User: The target is the sulfurtransferase TusA from Alphaproteobacteria.

Target sequence: MNPVRYDLRGLKCPLPVMKTRRKLAAMTSGTLVLVDTSDPMAVIDMPHFCNEDGHELVATEKTEDGHRFLIRKR

Starting binder: SEEEVEKLARLLEMAEENQKWIEELRRRVDNGDVDGLDDQDLELREFLAEDPDEVVRFAEKRLAAIRRKYARALRRAGGDDDEDEDD

Co-folded model of the target and the binder:
């Protein structure tokens, strides 16, 4: 219901992916994480990561500082 | 389209610079040259120390994917004889 928030703004890719992968590994299946990013490449990196690792990219939202990704751990 | 080419060119430039950062950091860490590392260098170093192939392989796949998309976008936008038609 309430996603776990993870603020990764200010980090250069691939750090947002690497940190998100590690965070999701510590969570149970079905957990929602809301990731904030500011690096423009995150719009490429985060969907690619979700597809390769088998997580659901529920939503992508543009923000003032970059992009926000709602990810469900499978 | 010409707009898509421009967007991909910018992404490609950023990805190439990012690849250099990762490769330079790995080389520096391997050689013990850790003087002057900033916070993001230190963060990436921790991931490189745990599983360097995970970091490098992800970045290589991303760069290769952007290169493929850029090449495809150039072919669609140009249609001229100078493009990779001999490939």
């Amino acid at each position: 219901m309430n996603p776990v928030r993870y603020d990764l703004r200010g980090l250069k890719c691939p750090l947002p992916v690497m940190k998100t992968r590690r965070k999701l590994a510590a969570m149970t299946s079905g957990t929602l994480v809301l990731v904030d990013t500011s690096d423009p490449m995150a719009v490429i990196d985060m969907p690619h990561f979700c597809n390769e690792d088998g997580h659901e990219l529920v939503a992508t939202e543009k923000t003032e500082d970059g992009h926000r990704f709602l990810i469900r751990k499978r | 389209s010409e707009e898509e080419v421009e967007k991909l060119a910018r992404l490609l430039e950023m990805a190439e610079e990012n690849q250099k950062w990762i490769e330079e950091l790995r080389r520096r860490v391997d050689n013990g040259d850790v003087d002057g590392l900033d916070d993001q260098d230190l963060e990436l170093r921790e991931f490189l120390a745990e599983d360097p192939d995970e970091v490098v392989r992800f970045a290589e796949k991303r760069l290769a994917a952007i290169r493929r998309k850029y090449a495809r976008a150039l072919r669609r936008a140009g249609g001229d004889d100078d493009e990779d038609e001999d490939d």

Model: Every structure and effect on binding here is a computational prediction, not a measurement.

User: Does binding survive swapping the binder's E to Q at position 43 and R to K at 62?

Model: Yes, predicted binding is intact. Q43 trades a salt bridge with target K19 for a hydrogen bond, while K62 preserves the charge pairing with target D45. The starting binder remains the reference, the best design so far, on which each variant builds.

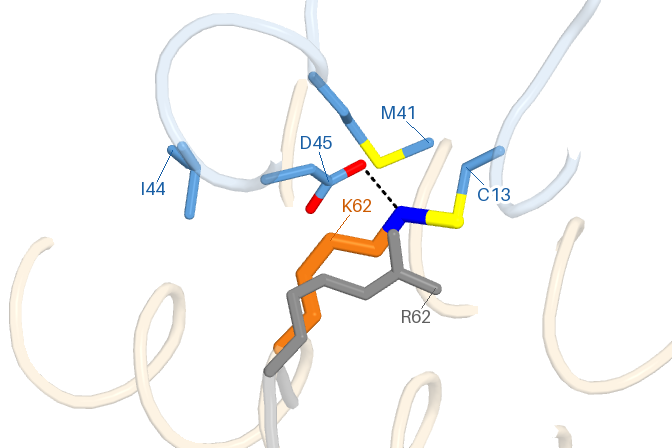
R to K at 62 near target M41 and D45, with the old side chain gray, the new orange and target residues blue. Only one of the repeated predictions is pictured each time, with dashes for its possible hydrogen bonds; the discussion ignores those that don't recur across predictions.

User: Would Q to N at position 40 with A to L at 65 be preferred over the reference?

Model: Yes, it is predicted to bind far better and becomes the reference. N40 keeps the hydrogen bonds to the target's G10 and K12 backbone. L65 reaches target H48, where alanine had no steady contact. That added packing may explain the gain, though neither swap is tested alone.

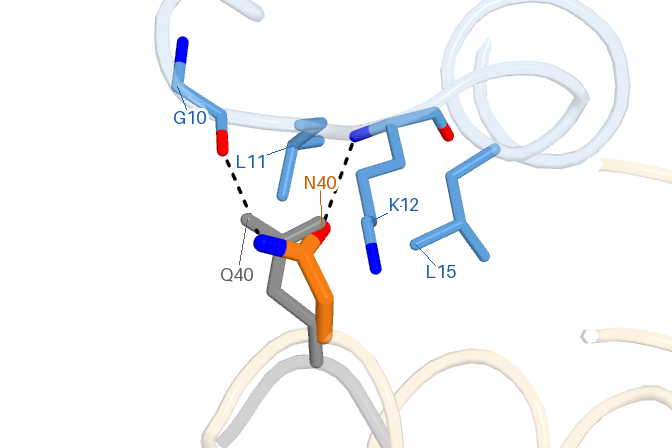
Q to N at 40 beside target G10 and K12.

User: Is binding enhanced by L to K at position 11, F to Y at 47 and E to R at 54?

Model: No, predicted binding is diminished. K11 loses leucine's packing against target M41 and I44, and R54 puts a positive charge beside target R21, replacing a salt bridge. Y47 keeps phenylalanine's contacts, so it seems the least likely cause.

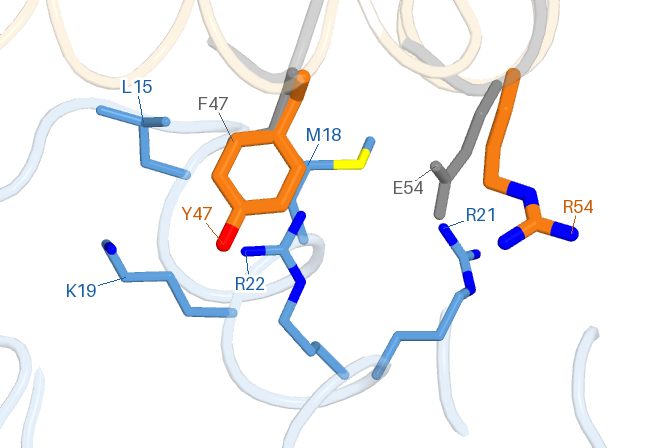
F to Y at 47 and E to R at 54 near target M18, R21 and R22.

User: Do A to I at position 15, E to Q at 50 and R to K at 62 compromise binding?

Model: Yes, they compromise modelled binding. I15 gains packing against target M41 and K62 still pairs with target D45, but Q50 reduces a salt bridge with target R22 to a hydrogen bond. Binder F58 also leaves target H48 and F49, which may contribute.

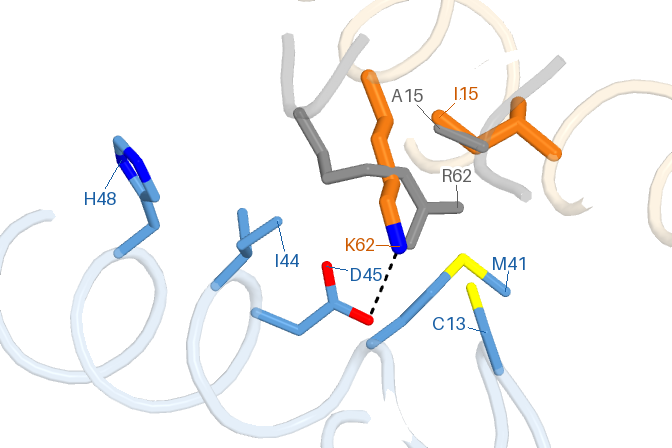
R to K at 62 and A to I at 15 near target M41 and D45.

User: Would N to E at position 40, F to I at 47 and E to D at 54 be a step backward?

Model: Yes, predicted binding worsens greatly. E40 loses the backbone hydrogen bond to target G10, I47 misses target L15 and K19, and D54 keeps its salt bridge but no longer lies against target M18.

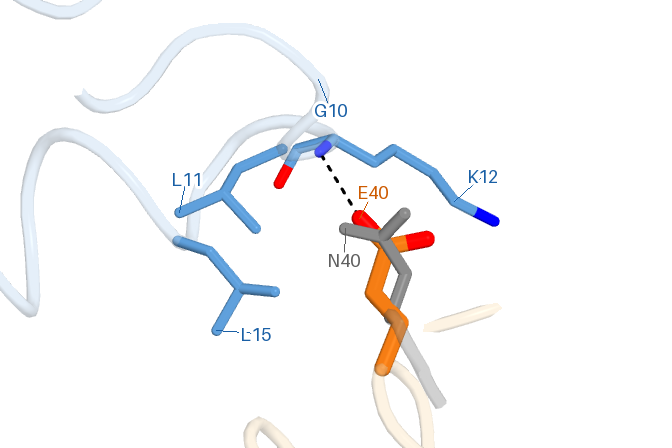
N to E at 40 beside target G10 and K12.

User: Does binding survive N to A at position 18 and E to V at 54 intact?

Model: No, it is predicted to weaken sharply. A18 cannot supply asparagine's hydrogen bond to the target's C13 backbone. Short, uncharged V54 forfeits the salt bridge with target R21 and only grazes target M18.

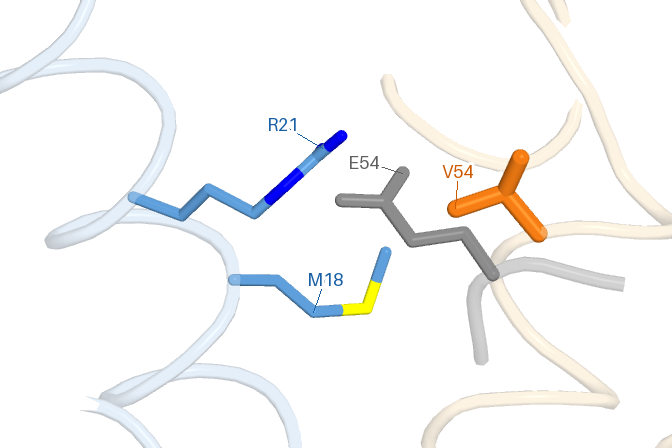
E to V at 54 near target M18 and R21.

User: Would a variant with N to Q at position 40, K to D at 61 and R to I at 62 be preferred?

Model: Yes, it is expected to bind better, and all three swaps enter the reference. Q40 retains the backbone hydrogen bonds. I62 gives up a salt bridge with target D45 but nestles against target I44, D45 and H48. That packing may outweigh D61 facing target E52 with a like charge where lysine made a salt bridge.

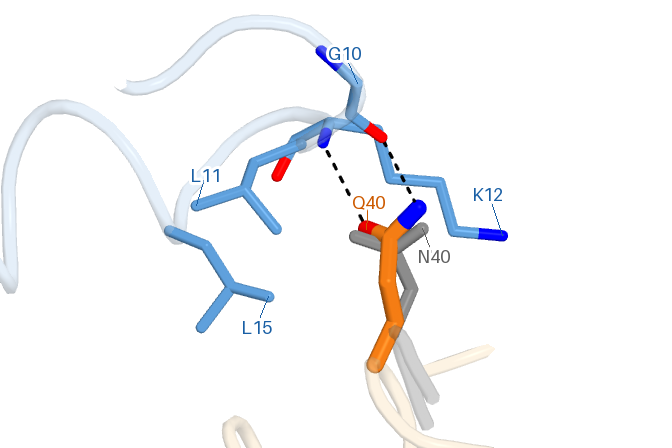
N to Q at 40 beside target G10 and K12.

User: Is binding enhanced by L to F at position 11, W to Y at 21 and I to V at 62?

Model: No, computed binding is diminished. F11 adds contact with target V43, but Y21 loses tryptophan's hold on target K12 and L15, and V62 merely brushes isoleucine's partners. The smaller side chains probably fall short.

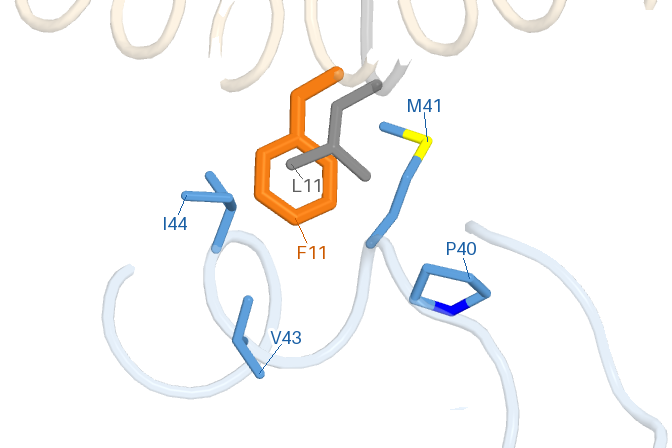
L to F at 11 near target P40, M41 and V43.

User: Do L to D at position 11, L to M at 44 and D to F at 61 compromise binding?

Model: Yes, severely, in the prediction. M44 keeps leucine's contacts and F61 meets target H48, but D11 shifts from target P40 and M41 to I44. A charge on this nonpolar patch is plausibly costly.

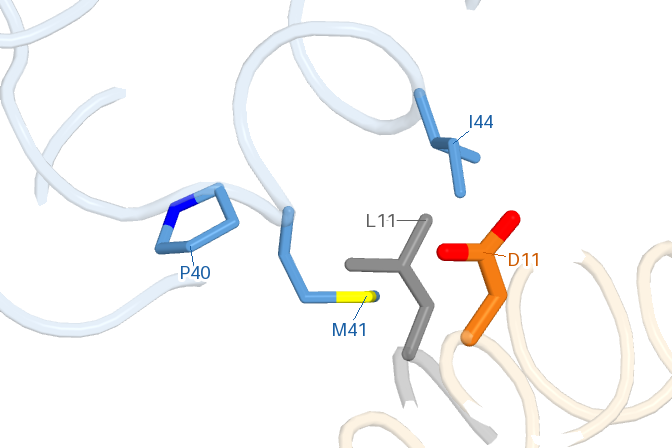
L to D at 11 near target P40, M41 and I44.

User: Would Q to N at position 40, R to D at 57 and I to R at 62 be a step backward?

Model: Yes, modelled binding worsens. N40 keeps the backbone hydrogen bonds, but D57 loses a salt bridge with target E52. R62 regains one with target D45 while surrendering isoleucine's packing against target I44 and H48.

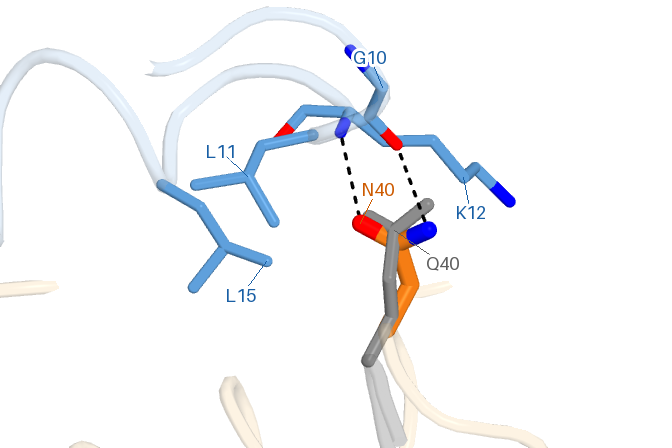
Q to N at 40 near target G10, K12 and L15.

User: Does binding survive L to G at position 11 and E to V at 46 intact?

Model: No, it is expected to weaken. Glycine has no side chain to cover target P40 and M41, and V46 cannot keep the salt bridge with target R22.

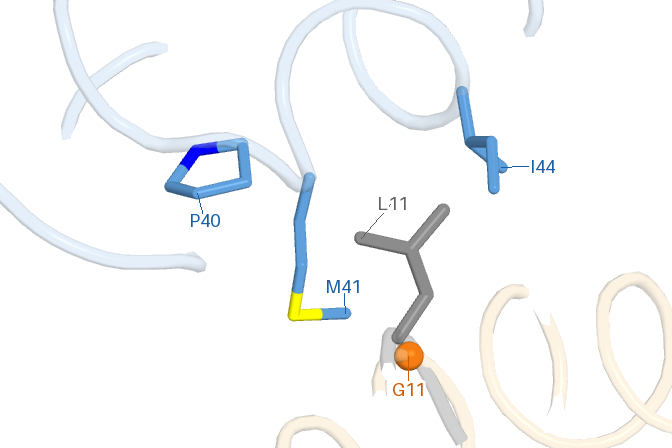
L to G at 11 near target P40 and M41.

User: Would V to I at position 55 with F to M at 58 be preferred?

Model: No, the reference is predicted to bind better. I55 gains packing against target M18. M58 holds target P14, V17 and M18 but loses D45, H48 and F49, suggesting that the broad ring is better at spanning both target helices.

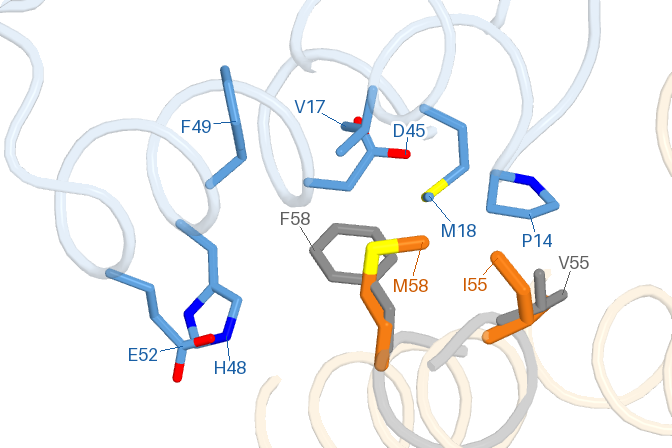
F to M at 58 and V to I at 55 near target P14, M18 and H48.

User: Is binding enhanced by Q to P at position 40 and F to M at 47?

Model: No, predicted binding is greatly diminished. M47 keeps the same partners as phenylalanine. Proline at 40 loses the hydrogen bonds to target G10 and K12 and may also disturb the binder's second helix.

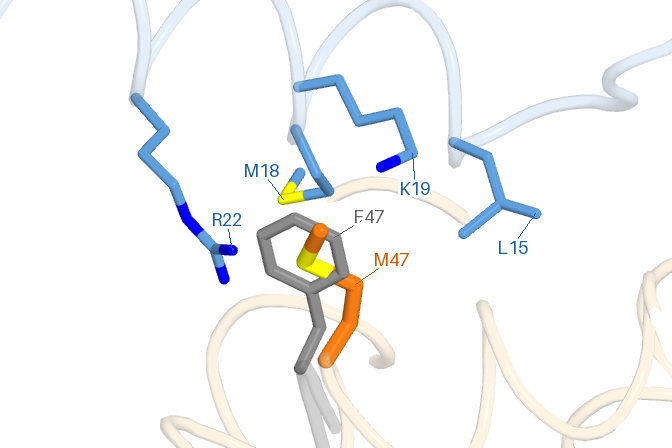
F to M at 47 near target L15, M18, K19 and R22.

User: Do W to D at position 21, E to Y at 43 and F to L at 58 compromise binding?

Model: Yes, computed binding suffers badly. D21 loses touch with target K12 and L15. Y43 still rests against target K19 but has no charge to pair with it, and L58 retains only target P14 and V17 from phenylalanine's wide footprint.

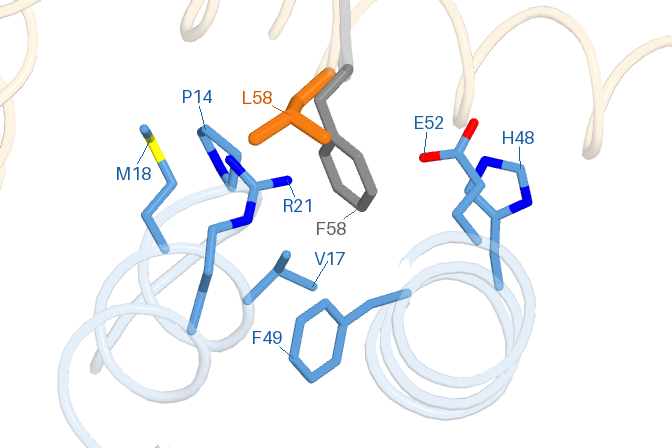
F to L at 58 near target P14, V17, H48 and F49.

User: Would M to P at position 14, I to L at 22 and D to N at 61 be a step backward?

Model: Yes, predicted binding falls steeply. Proline at 14 abandons target P40 and M41 and probably distorts the binder's first helix. L22 still contacts target P14, while N61 removes the like charge near target E52 and just skims H48.

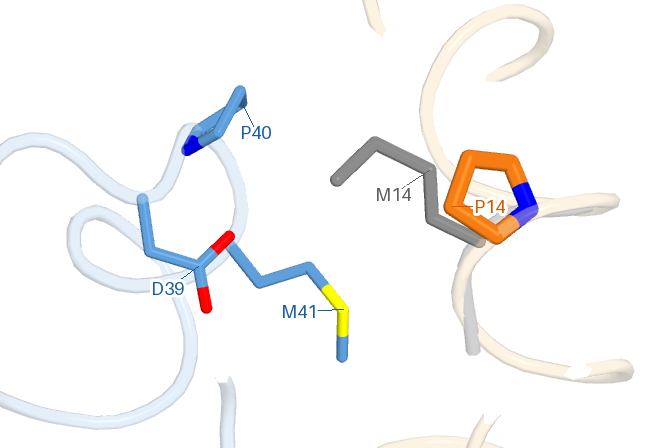
M to P at 14 near target D39, P40 and M41.

User: Does binding survive N to A at position 18 and E to Y at 54 intact?

Model: Yes, and it is predicted to improve, making this the reference. A18 trades its hydrogen bond for packing against target C13. Y54 loses a salt bridge but lies along target M18 and R21 and hydrogen-bonds to target D53. A18 fares poorly alongside V54, so tyrosine's reach is the likelier benefit, although those variants build on different references.

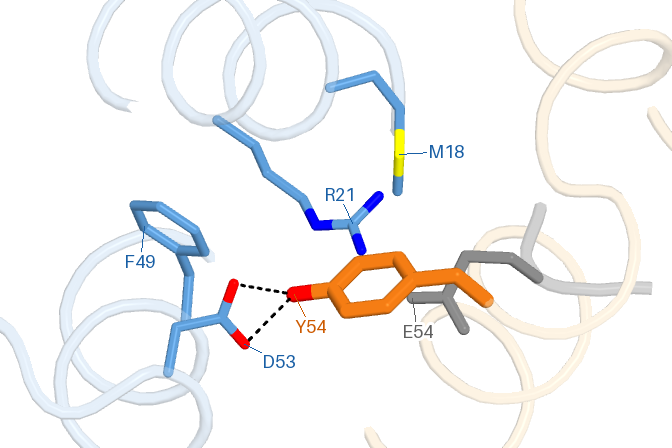
E to Y at 54 near target M18, R21 and D53.

User: Would R to L at position 10, M to I at 14 and L to Q at 65 be preferred?

Model: No, the reference has better modelled binding. I14 keeps target M41 but loses P40, and binder W21 slips off target K12 and P14. Positions 10 and 65 have little or no target contact before or after, leaving their role unclear.

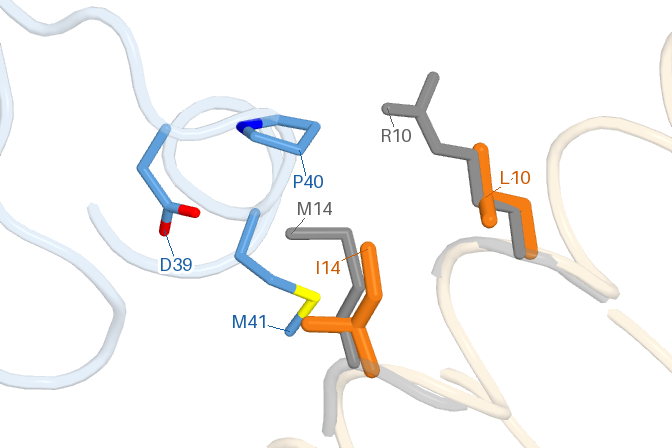
M to I at 14 and R to L at 10, with target P40 and M41.

User: Is binding enhanced by A to N at position 15 and D to A at 61?

Model: No, it is diminished in the prediction. N15 still meets target M41, though a polar amide may suit it less. In this reference D61 hydrogen-bonds to target H48, which alanine's side chain cannot do.

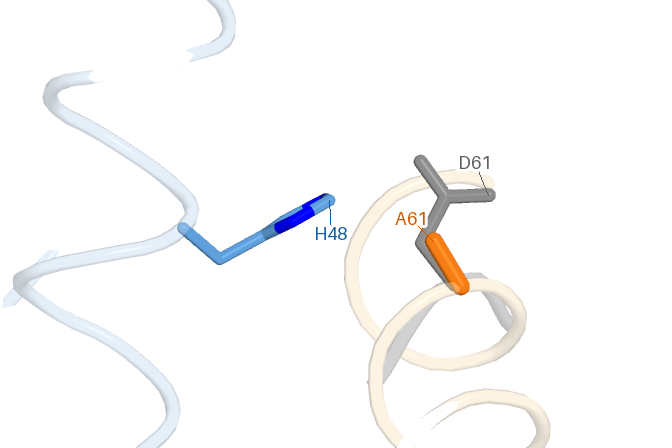
D to A at 61 beside target H48.

User: Do I to L at position 22 and E to R at 46 compromise binding?

Model: Yes, they are predicted to. L22 loses contact with target P14, as does binder W21. R46 ends the salt bridge with target R22, whose positive charge it now shares.

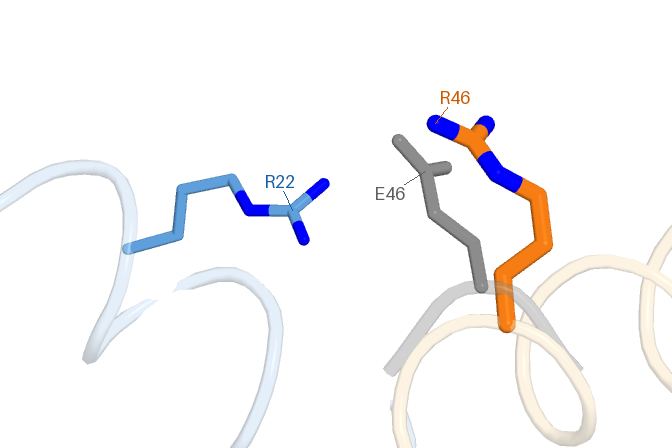
E to R at 46, with target R22.

User: Which design is best overall, and what does this target want?

Model: The best design is: SEEEVEKLARLLEMAEEAQKWIEELRRRVDNGDVDGLDDQDLELREFLAEDPDYVVRFAEDILALIRRKYARALRRAGGDDDEDEDD

It carries N to A at 18, E to Y at 54, K to D at 61, R to I at 62 and A to L at 65. Its interface is modelled with confidence, and its predicted binding is far better than the starting binder's.

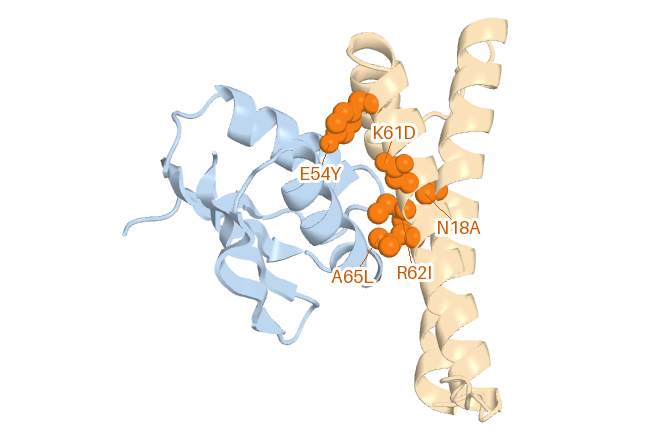
The final complex, with the target pale blue, the binder pale orange and changed side chains as orange spheres.

The predictions favor a broad nonpolar face with polar anchors, though grouped swaps make individual roles inferences. Large aromatics suit the binder's center: W21 over target K12, P14 and L15, F47 along the target helix from L15 to R22, Y54 reaching target D53, and F58 spanning two target helices. Nonpolar binder L11 and M14 cover target P40 and M41, while I22 meets target P14 and I62 fits against target I44 and H48.

Around these, the predictions favor an amide, Q or N, at binder position 40 for the target's G10 and K12 backbone. They also favor acids at 43 and 46 for target K19 and R22, arginine at 57 for target E52, and a hydrogen-bond partner at 61 for target H48. They disfavor variants with charge or glycine at binder position 11, proline at 14 or 40, smaller side chains at 21 or 58, or arginine at 46 or 54 facing the target's own arginines.